# Substitutions in a nanobody against a scallop leucine-rich repeat protein

The target is leucine-rich repeat-containing protein 40-like isoform X2, from Pectinidae.

Target sequence: MAAEAALVAQRLQEAQENNKIELNMSDNKLSEFPEEMSEMTDIQTLDISKNQFTCLPDVVYQYSKLHRLKLDHNHISDIDVERLIQMSSLQEVDLRGNPLSPEAKCRLQESSIKVLLDRPEEGDS

Starting nanobody, numbered sequentially: QVQLVESGGGLVQAGGSLRLSCAASGSIFSRYLSGWYRQAPGKQRELVAAIFSDGAIAYADSVKGRFTLSRDNAKNTVYLQMNSLKPEDTAVYYCNVLKGGIYWGQGTQVTVSS

Here is the predicted structure of the unmutated complex.
């Protein structure tokens, strides 16, 4: 995972240097957030798709301006659905390609957030 | 409010070495992403090496194996040891830190003669 550290550093640097409200960290084999992500409080769009996260990092819940969150194609099974739903600015979450429980999927679909989820399979696993 | 001062640049022959230092006005390198960038004439500023708050270090591919970044938190200083220097390493070298924004030093010139 350390092999992608230079790209991660460059993406963080570029976001800060250009006052970008969008941060794309997709496809970097990340399994955890760098602590520096806690300083990125103005983010409105975060893409961490196609990584190796097993849970949603706590810092994401602190992004009070976040509108769109791409988490697709990770290994996320541990997500605090109630905290996610309570993020007042959050409008869209993509969680396709994650091993979410049926209970979590159901609760997410009851929210006002647009949630992209895998289609239910026949027999529902 | 963050002041960064680079030193250690100069003129060196190809194959030589230099060590750059970046001193900070406060205890910041242990808490924030910092590192070294360089800008050659007519080129965009590019990453050389970065150190994350937890001590993880990243290098640009062009300098891996030749440059070593280190941090001394007690002295509020980061260093860049540059070995096996090449003419293409000629640039102004800047240290920086990400703390609610980006802060740059004044830059130090490194010139590598063939």
């Amino acid at each position: 995972m350390a092999a992608e550290a230079a790209l991660v550093a460059q993406r963080l640097q570029e976001a800060q240097e250009n006052n970008k409200i969008e941060l794309n960290m997709s496809d970097n084999k990340l399994s955890e957030f760098p602590e520096e992500m806690s300083e990125m409080t103005d983010i409105q769009t975060l893409d961490i798709s196609k990584n190796q996260f097993t849970c949603l990092p706590d810092v994401v819940y602190q992004y009070s301006k976040l509108h769109r969150l791409k988490l697709d194609h990770n290994h996320i099974s541990d997500i605090d659905v109630e905290r996610l739903i309570q993020m007042s600015s959050l409008q869209e979450v993509d969680l396709r390609g994650n091993p979410l429980s049926p209970e979590a999927k159901c609760r997410l679909q009851e929210s006002s957030i647009k949630v992209l989820l895998d289609r239910p399979e026949e027999g529902d696993s | 409010q963050v002041q960064l001062v680079e030193s250690g640049g100069g003129l060196v022959q190809a194959g030589g070495s230099l060590r750059l230092s970046c001193a900070a006005s406060g205890s910041i390198f242990s808490r924030y992403l910092s590192g070294w960038y360089r800008q050659a004439p007519g080129k965009q500023r590019e990453l050389v090496a970065a150190i994350f708050s937890d001590g993880a270090i990243a290098y640009a591919d062009s300098v891996k194996g030749r440059f070593t970044l280190s941090r001394d938190n007690a002295k509020n200083t980061v260093y860049l040891q540059m070995n096996s220097l090449k003419p293409e390493d000629t640039a102004v070298y800047y240290c920086n830190v990400l703390k609610g924004g980006i802060y740059w030093g004044q830059g130090t010139q490194v010139t590598v003669s063939s």

All structures and effects on binding described here are computed predictions, not measurements.

## CDR2 and CDR1

If the binder's phenylalanine 52 goes to isoleucine and alanine 58 to serine, the predicted verdict is a large impairment. In the starting design, Phe52 lies against target Ala5, Val8, Ala9 and Pro34, and Ala58 against target Ala5 and Ala6. The mutant cannot be placed reliably, so its contacts are unknown. Either losing a flat ring or adding a hydroxyl could suit this nonpolar patch poorly.

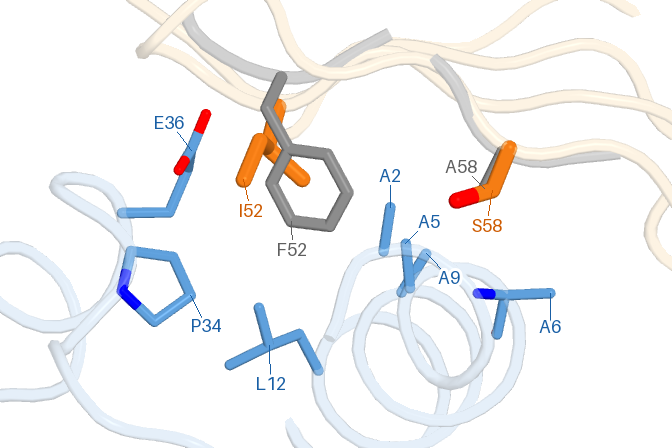
Phenylalanine 52 to isoleucine and alanine 58 to serine, overlaid on the earlier pose, with old side chains gray, new ones orange and target residues, including Ala5, Ala9 and Pro34, blue. Dashes in these pictures mark polar contacts in a single prediction; the text follows the consensus of the predictions, so the two can differ.

With phenylalanine 52 to tryptophan and tyrosine 59 to asparagine, interaction is predicted to be disfavoured relative to the start. Binder Tyr59 only grazes target Ala6, so the bulkier ring at 52 is the likelier cause, though there is no dependable structure to check.

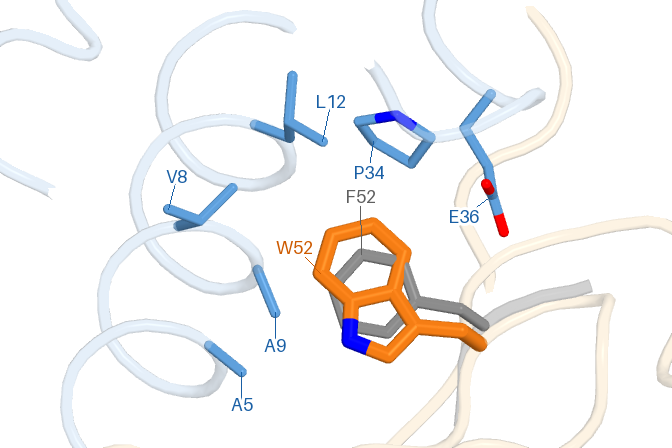
Phenylalanine 52 to tryptophan, near target Ala5, Val8, Ala9 and Pro34.

Carrying leucine 33 to arginine and glycine 101 to leucine, the modelled complex appears far less stable than the starting one, and its geometry is uncertain. Binder Leu33 nestles against target Ala9, Leu12 and Glu36, with a backbone hydrogen bond to Glu36, while Gly101 just brushes target Gln16. Despite the nearby glutamate, arginine probably puts a charge where hydrocarbon fits better.

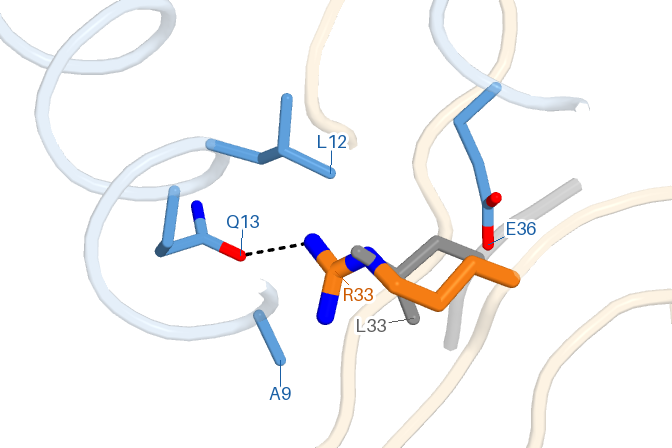
Leucine 33 to arginine, beside target Ala9, Leu12 and Glu36.

## CDR3 and its neighbours

Introducing asparagine 96 to threonine and glycine 100 to alanine is expected to impair binding. Binder Asn96 hardly reaches target Gln13, and Gly100 only skims target Gln16 and Glu39. These marginal contacts do not explain the loss, and the mutant has no trustworthy pose.

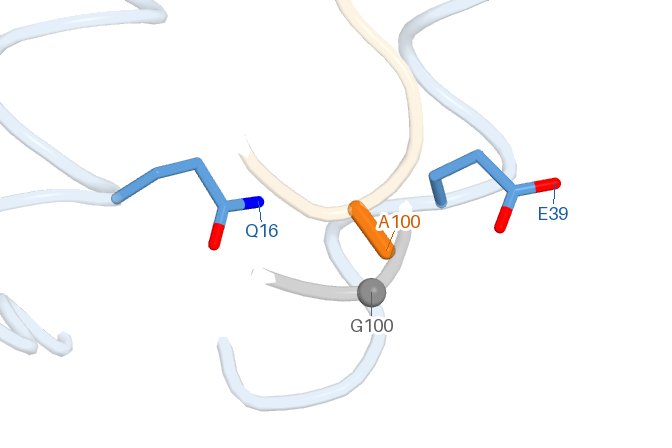
Glycine 100 to alanine, with target Gln16 and Glu39.

Under serine 53 to glutamate plus leucine 98 to threonine, the predicted interaction is strongly disfavoured, with no clear binding mode. Binder Ser53 hydrogen-bonds to target Glu36 through both backbone and side chain, so a glutamate here could bring like charges together. Threonine also offers less nonpolar surface than Leu98, which rests on target Leu12, Gln13 and Gln16. Either substitution could be responsible.

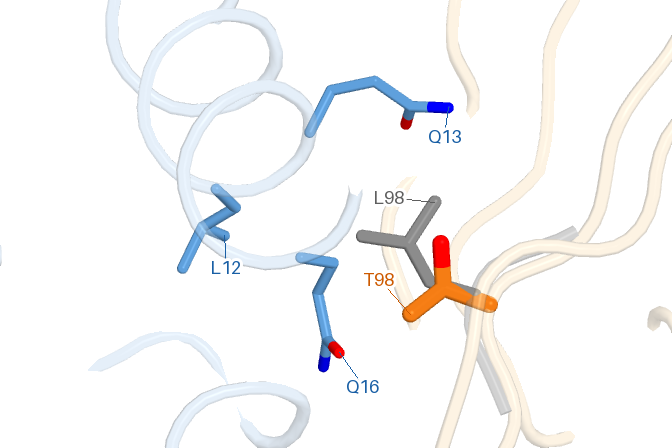
Leucine 98 to threonine, overlaid on the earlier pose beside target Leu12, Gln13 and Gln16.

## CDR2 and the target's first helix

With phenylalanine 52 to tryptophan alone, the computed complex looks less stable than the starting design, still the best so far. Tryptophan is therefore unfavourable even without the change at 59. Its placement is unresolved, but the fused rings may be too large for the space between target Ala5, Val8, Ala9 and Pro34.

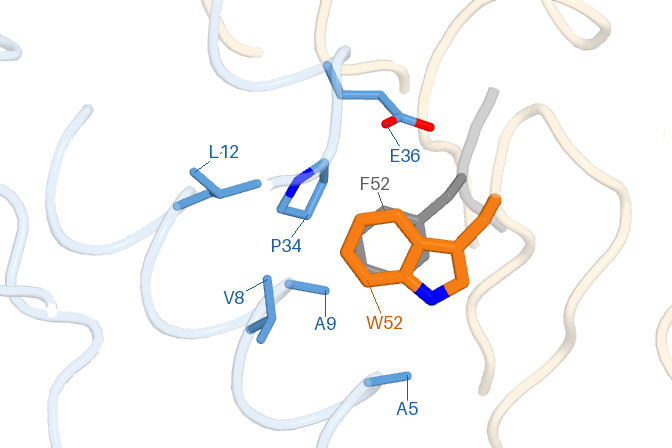
Phenylalanine 52 to tryptophan, among target Ala5, Val8, Ala9 and Pro34.

If alanine 58 goes to glycine, the prediction is improved binding. The alanine sits against target Ala5 and Ala6, whereas glycine only skims these and Ala2. Binder Ile102 also loses its packing against target Gln13. Lighter contact does not itself explain a gain, but removing the methyl may let the target helix settle more comfortably. Gly58 is carried forward.

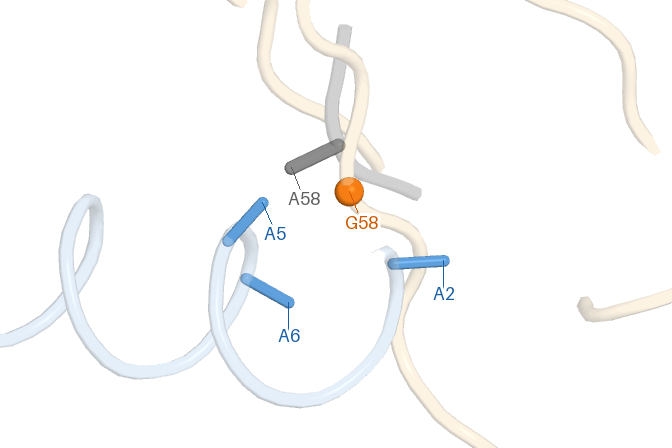
Alanine 58 to glycine, facing target Ala2, Ala5 and Ala6.

## Across the CDR loops

With leucine 33 to aspartate and isoleucine 102 to phenylalanine, interaction is predicted to be heavily disfavoured relative to the Gly58 design. No reliable complex emerges. Aspartate would replace nonpolar packing with a negative charge beside target Glu36, and a rigid ring may not fit where binder Ile102 meets target Gln16 and Glu17.

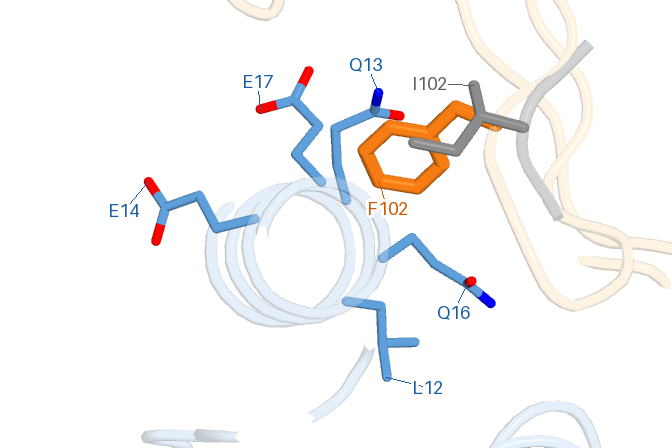
Isoleucine 102 to phenylalanine, overlaid on the earlier pose near target Gln13, Gln16 and Glu17.

Carrying leucine 33 to tryptophan and leucine 98 to valine, the modelled complex appears much less stable than the best design so far. Both binder leucines contact target Leu12. Enlarging one and shortening the other plausibly spoils that shared fit, although the new contacts cannot be read with confidence.

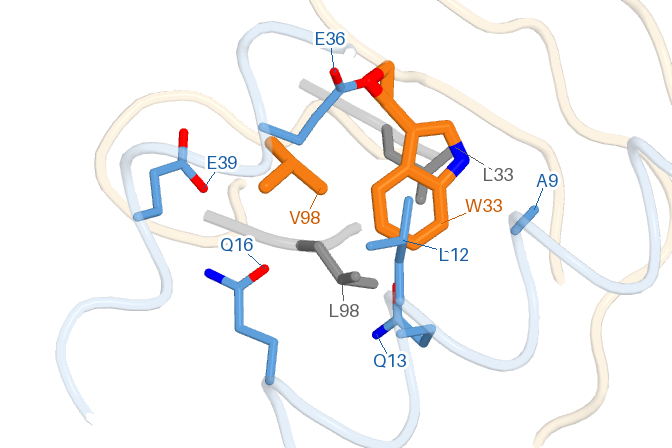
Leucine 33 to tryptophan and leucine 98 to valine, around target Leu12, Gln16 and Glu36.

Changing isoleucine 57 to alanine and leucine 98 to aspartate is expected to impair binding severely, and leaves the pose undetermined. Binder Ile57 makes only glancing contact with target Ala2 and Ala5. Aspartate at 98 would press a charge against target Leu12, a likely cost, but the effects are not separated.

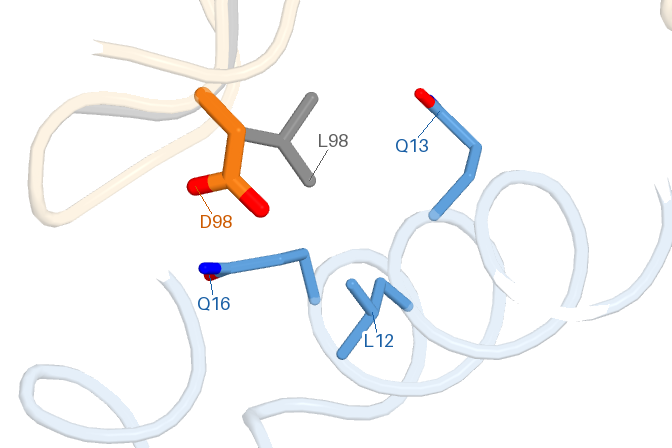
Leucine 98 to aspartate, overlaid on the earlier pose with target Leu12, Gln13 and Gln16.

Under leucine 33 to glycine plus glycine 58 to threonine, the computed interaction is strongly disfavoured, without a credible arrangement. The first substitution removes the side chain that covers target Ala9 and Leu12. The second adds a branched group where even deleting a methyl helps. Both may contribute.

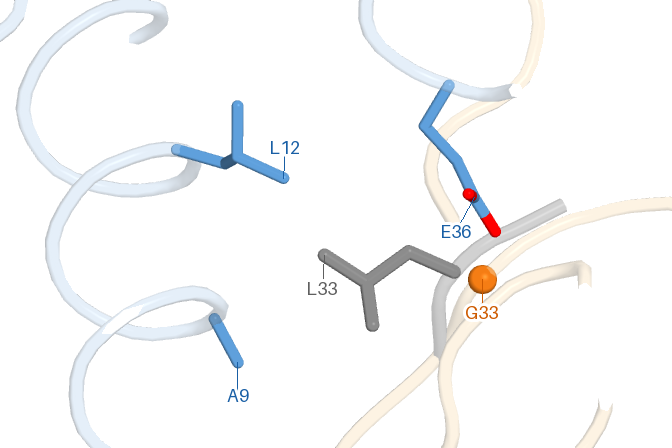
Leucine 33 to glycine, overlaid on the earlier pose by target Ala9, Leu12 and Glu36.

With glycine 101 to glutamine and isoleucine 102 to histidine, the predicted complex looks far less stable and is poorly defined. Binder Gly101 lies at the fringe of target Gln16 and Lys20, and may matter more for loop shape than for contact. Histidine may also fail to reproduce isoleucine's packing along target Gln16 and Glu17.

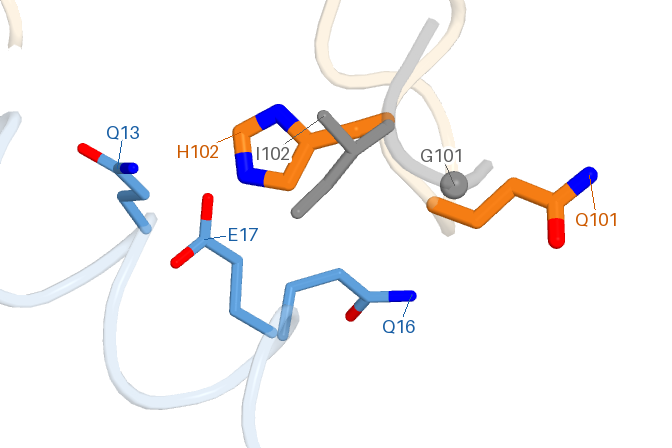
Glycine 101 to glutamine and isoleucine 102 to histidine, near target Gln13, Gln16 and Glu17.

## Around the target's N-terminus and Glu36

If alanine 56 goes to isoleucine and lysine 99 to arginine, predicted binding improves. Binder Ala56 scarcely reaches target Met1, while the longer isoleucine lies against both Met1 and Ala2. Position 99 stays at the edge of target Glu39 with either side chain. The added nonpolar contact is the more apparent explanation, though it is not tested alone. Both substitutions are kept.

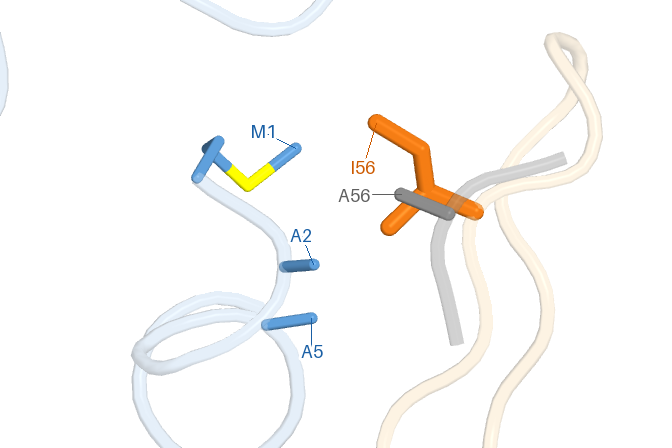
Alanine 56 to isoleucine, beside target Met1, Ala2 and Ala5.

With leucine 33 to isoleucine and tyrosine 59 to tryptophan, interaction is predicted to be disfavoured against this new best. Binder Ile33 keeps its packing with target Glu36 but loses the backbone hydrogen bond and the contacts with target Ala9 and Leu12. Trp59, like the tyrosine, only grazes target Ala6.

Elsewhere, binder Tyr37 and Asn96 lose hydrogen bonds to target Gln13 and Phe52 parts from target Glu36, although Trp104 gains a hydrogen bond to target Glu17. The pattern suggests that shape matters at 33, since isoleucine is similarly hydrophobic but branches nearer the backbone.

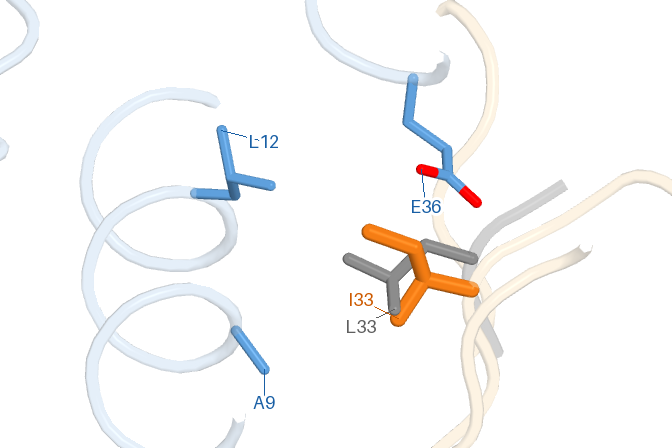
Leucine 33 to isoleucine, with target Ala9, Leu12 and Glu36.

Carrying tyrosine 32 to glycine and phenylalanine 52 to tyrosine, the modelled complex appears more stable than the best design so far. Binder Tyr52 retains the ring's contacts with target Met1, Ala5, Ala9, Pro34 and Glu36, gives up Val8, and adds hydrogen bonds to the backbone of Ala5 and Ala9. Binder Tyr32 only brushes target Glu36 and Glu39, and glycine keeps a faint contact with Glu36.

Other contacts shift too. Binder Leu98 trades target Leu12 for Glu39, and Trp104 packs against and hydrogen-bonds to target Glu17. Binder Leu33 loses its backbone bond to target Glu36, and Ile56 its packing with target Ala2. The new hydroxyl plausibly anchors the ring without tryptophan's bulk, but Gly32 may share the credit. Both are carried forward.

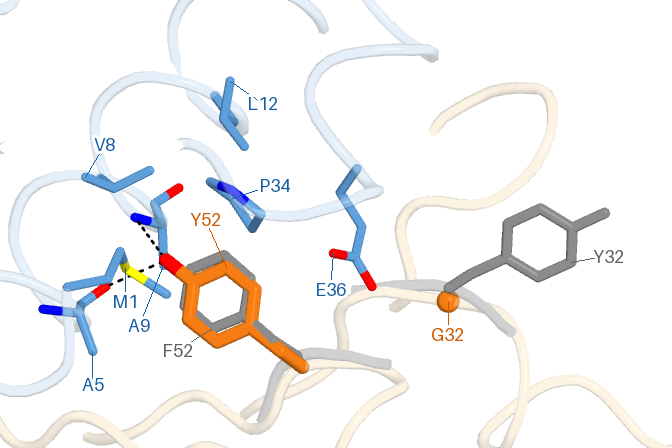
Phenylalanine 52 to tyrosine and tyrosine 32 to glycine, with target Ala5, Ala9, Pro34 and Glu36.

If isoleucine 57 goes to tyrosine, the predicted verdict is a large impairment, and the substitution is dropped. Binder Ile57 hardly touches target Ala5 and the mutant cannot be positioned reliably, so the contacts offer no explanation. A large ring here might disturb the shape of CDR2.

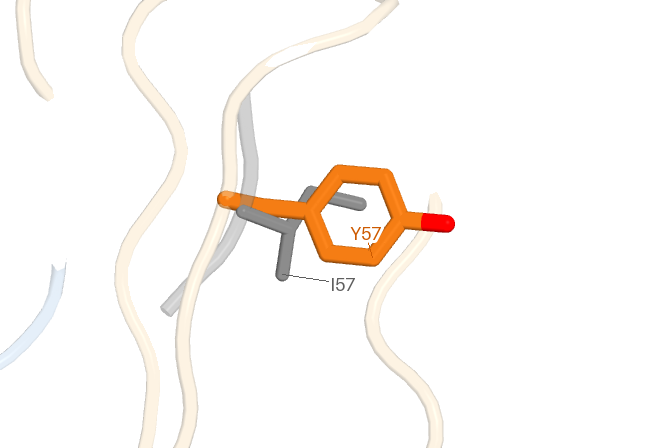
Isoleucine 57 to tyrosine, overlaid on the earlier pose, with no target residue close enough to draw.

## The whole interface

The best design overall carries Gly32, Tyr52, Ile56, Gly58 and Arg99. Its predicted binding is far better than that of the start, and its interface is modelled with confidence.

Final sequence: QVQLVESGGGLVQAGGSLRLSCAASGSIFSRGLSGWYRQAPGKQRELVAAIYSDGIIGYADSVKGRFTLSRDNAKNTVYLQMNSLKPEDTAVYYCNVLRGGIYWGQGTQVTVSS

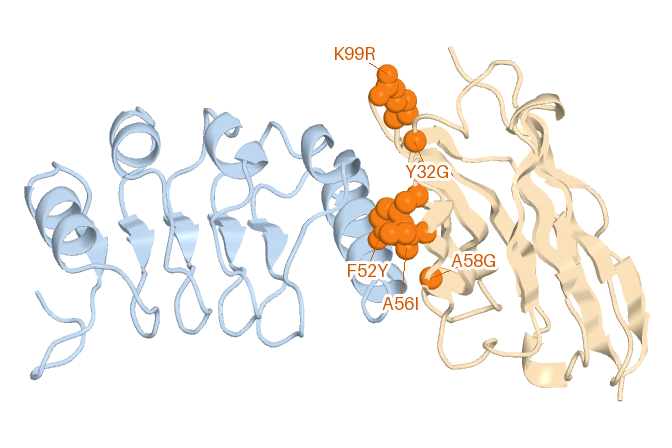
The final complex, with the target pale blue, the binder pale orange and side chains that differ from the start as orange spheres.

The predictions favour a binder that fits closely along the target's first helix and offers hydrogen bonds to its glutamates. In CDR2, that means tyrosine at 52 to pack and bond to the helix backbone, a small hydrogen-bond donor at 53 for target Glu36, an aliphatic side chain at 56 for target Met1, and glycine at 58. Leucine is favoured at 33 and 98, and isoleucine at 102. Every mutant replacing one of them fares worse, though always alongside another substitution.

The binder's framework also contributes, with Tyr37 on target Gln13, Leu47 on target Ala6 and Gln10, and Trp104 on target Gln13 and Glu17. In CDR3, the backbone of Gly100 bonds to target Glu39.

The clearest things to avoid, by these predictions, are tryptophan at 52 and tyrosine at 57. The paired substitutions also argue, less firmly, against charges at 33 and 98, an acid at 53, and larger side chains in place of the glycines at 58, 100 and 101.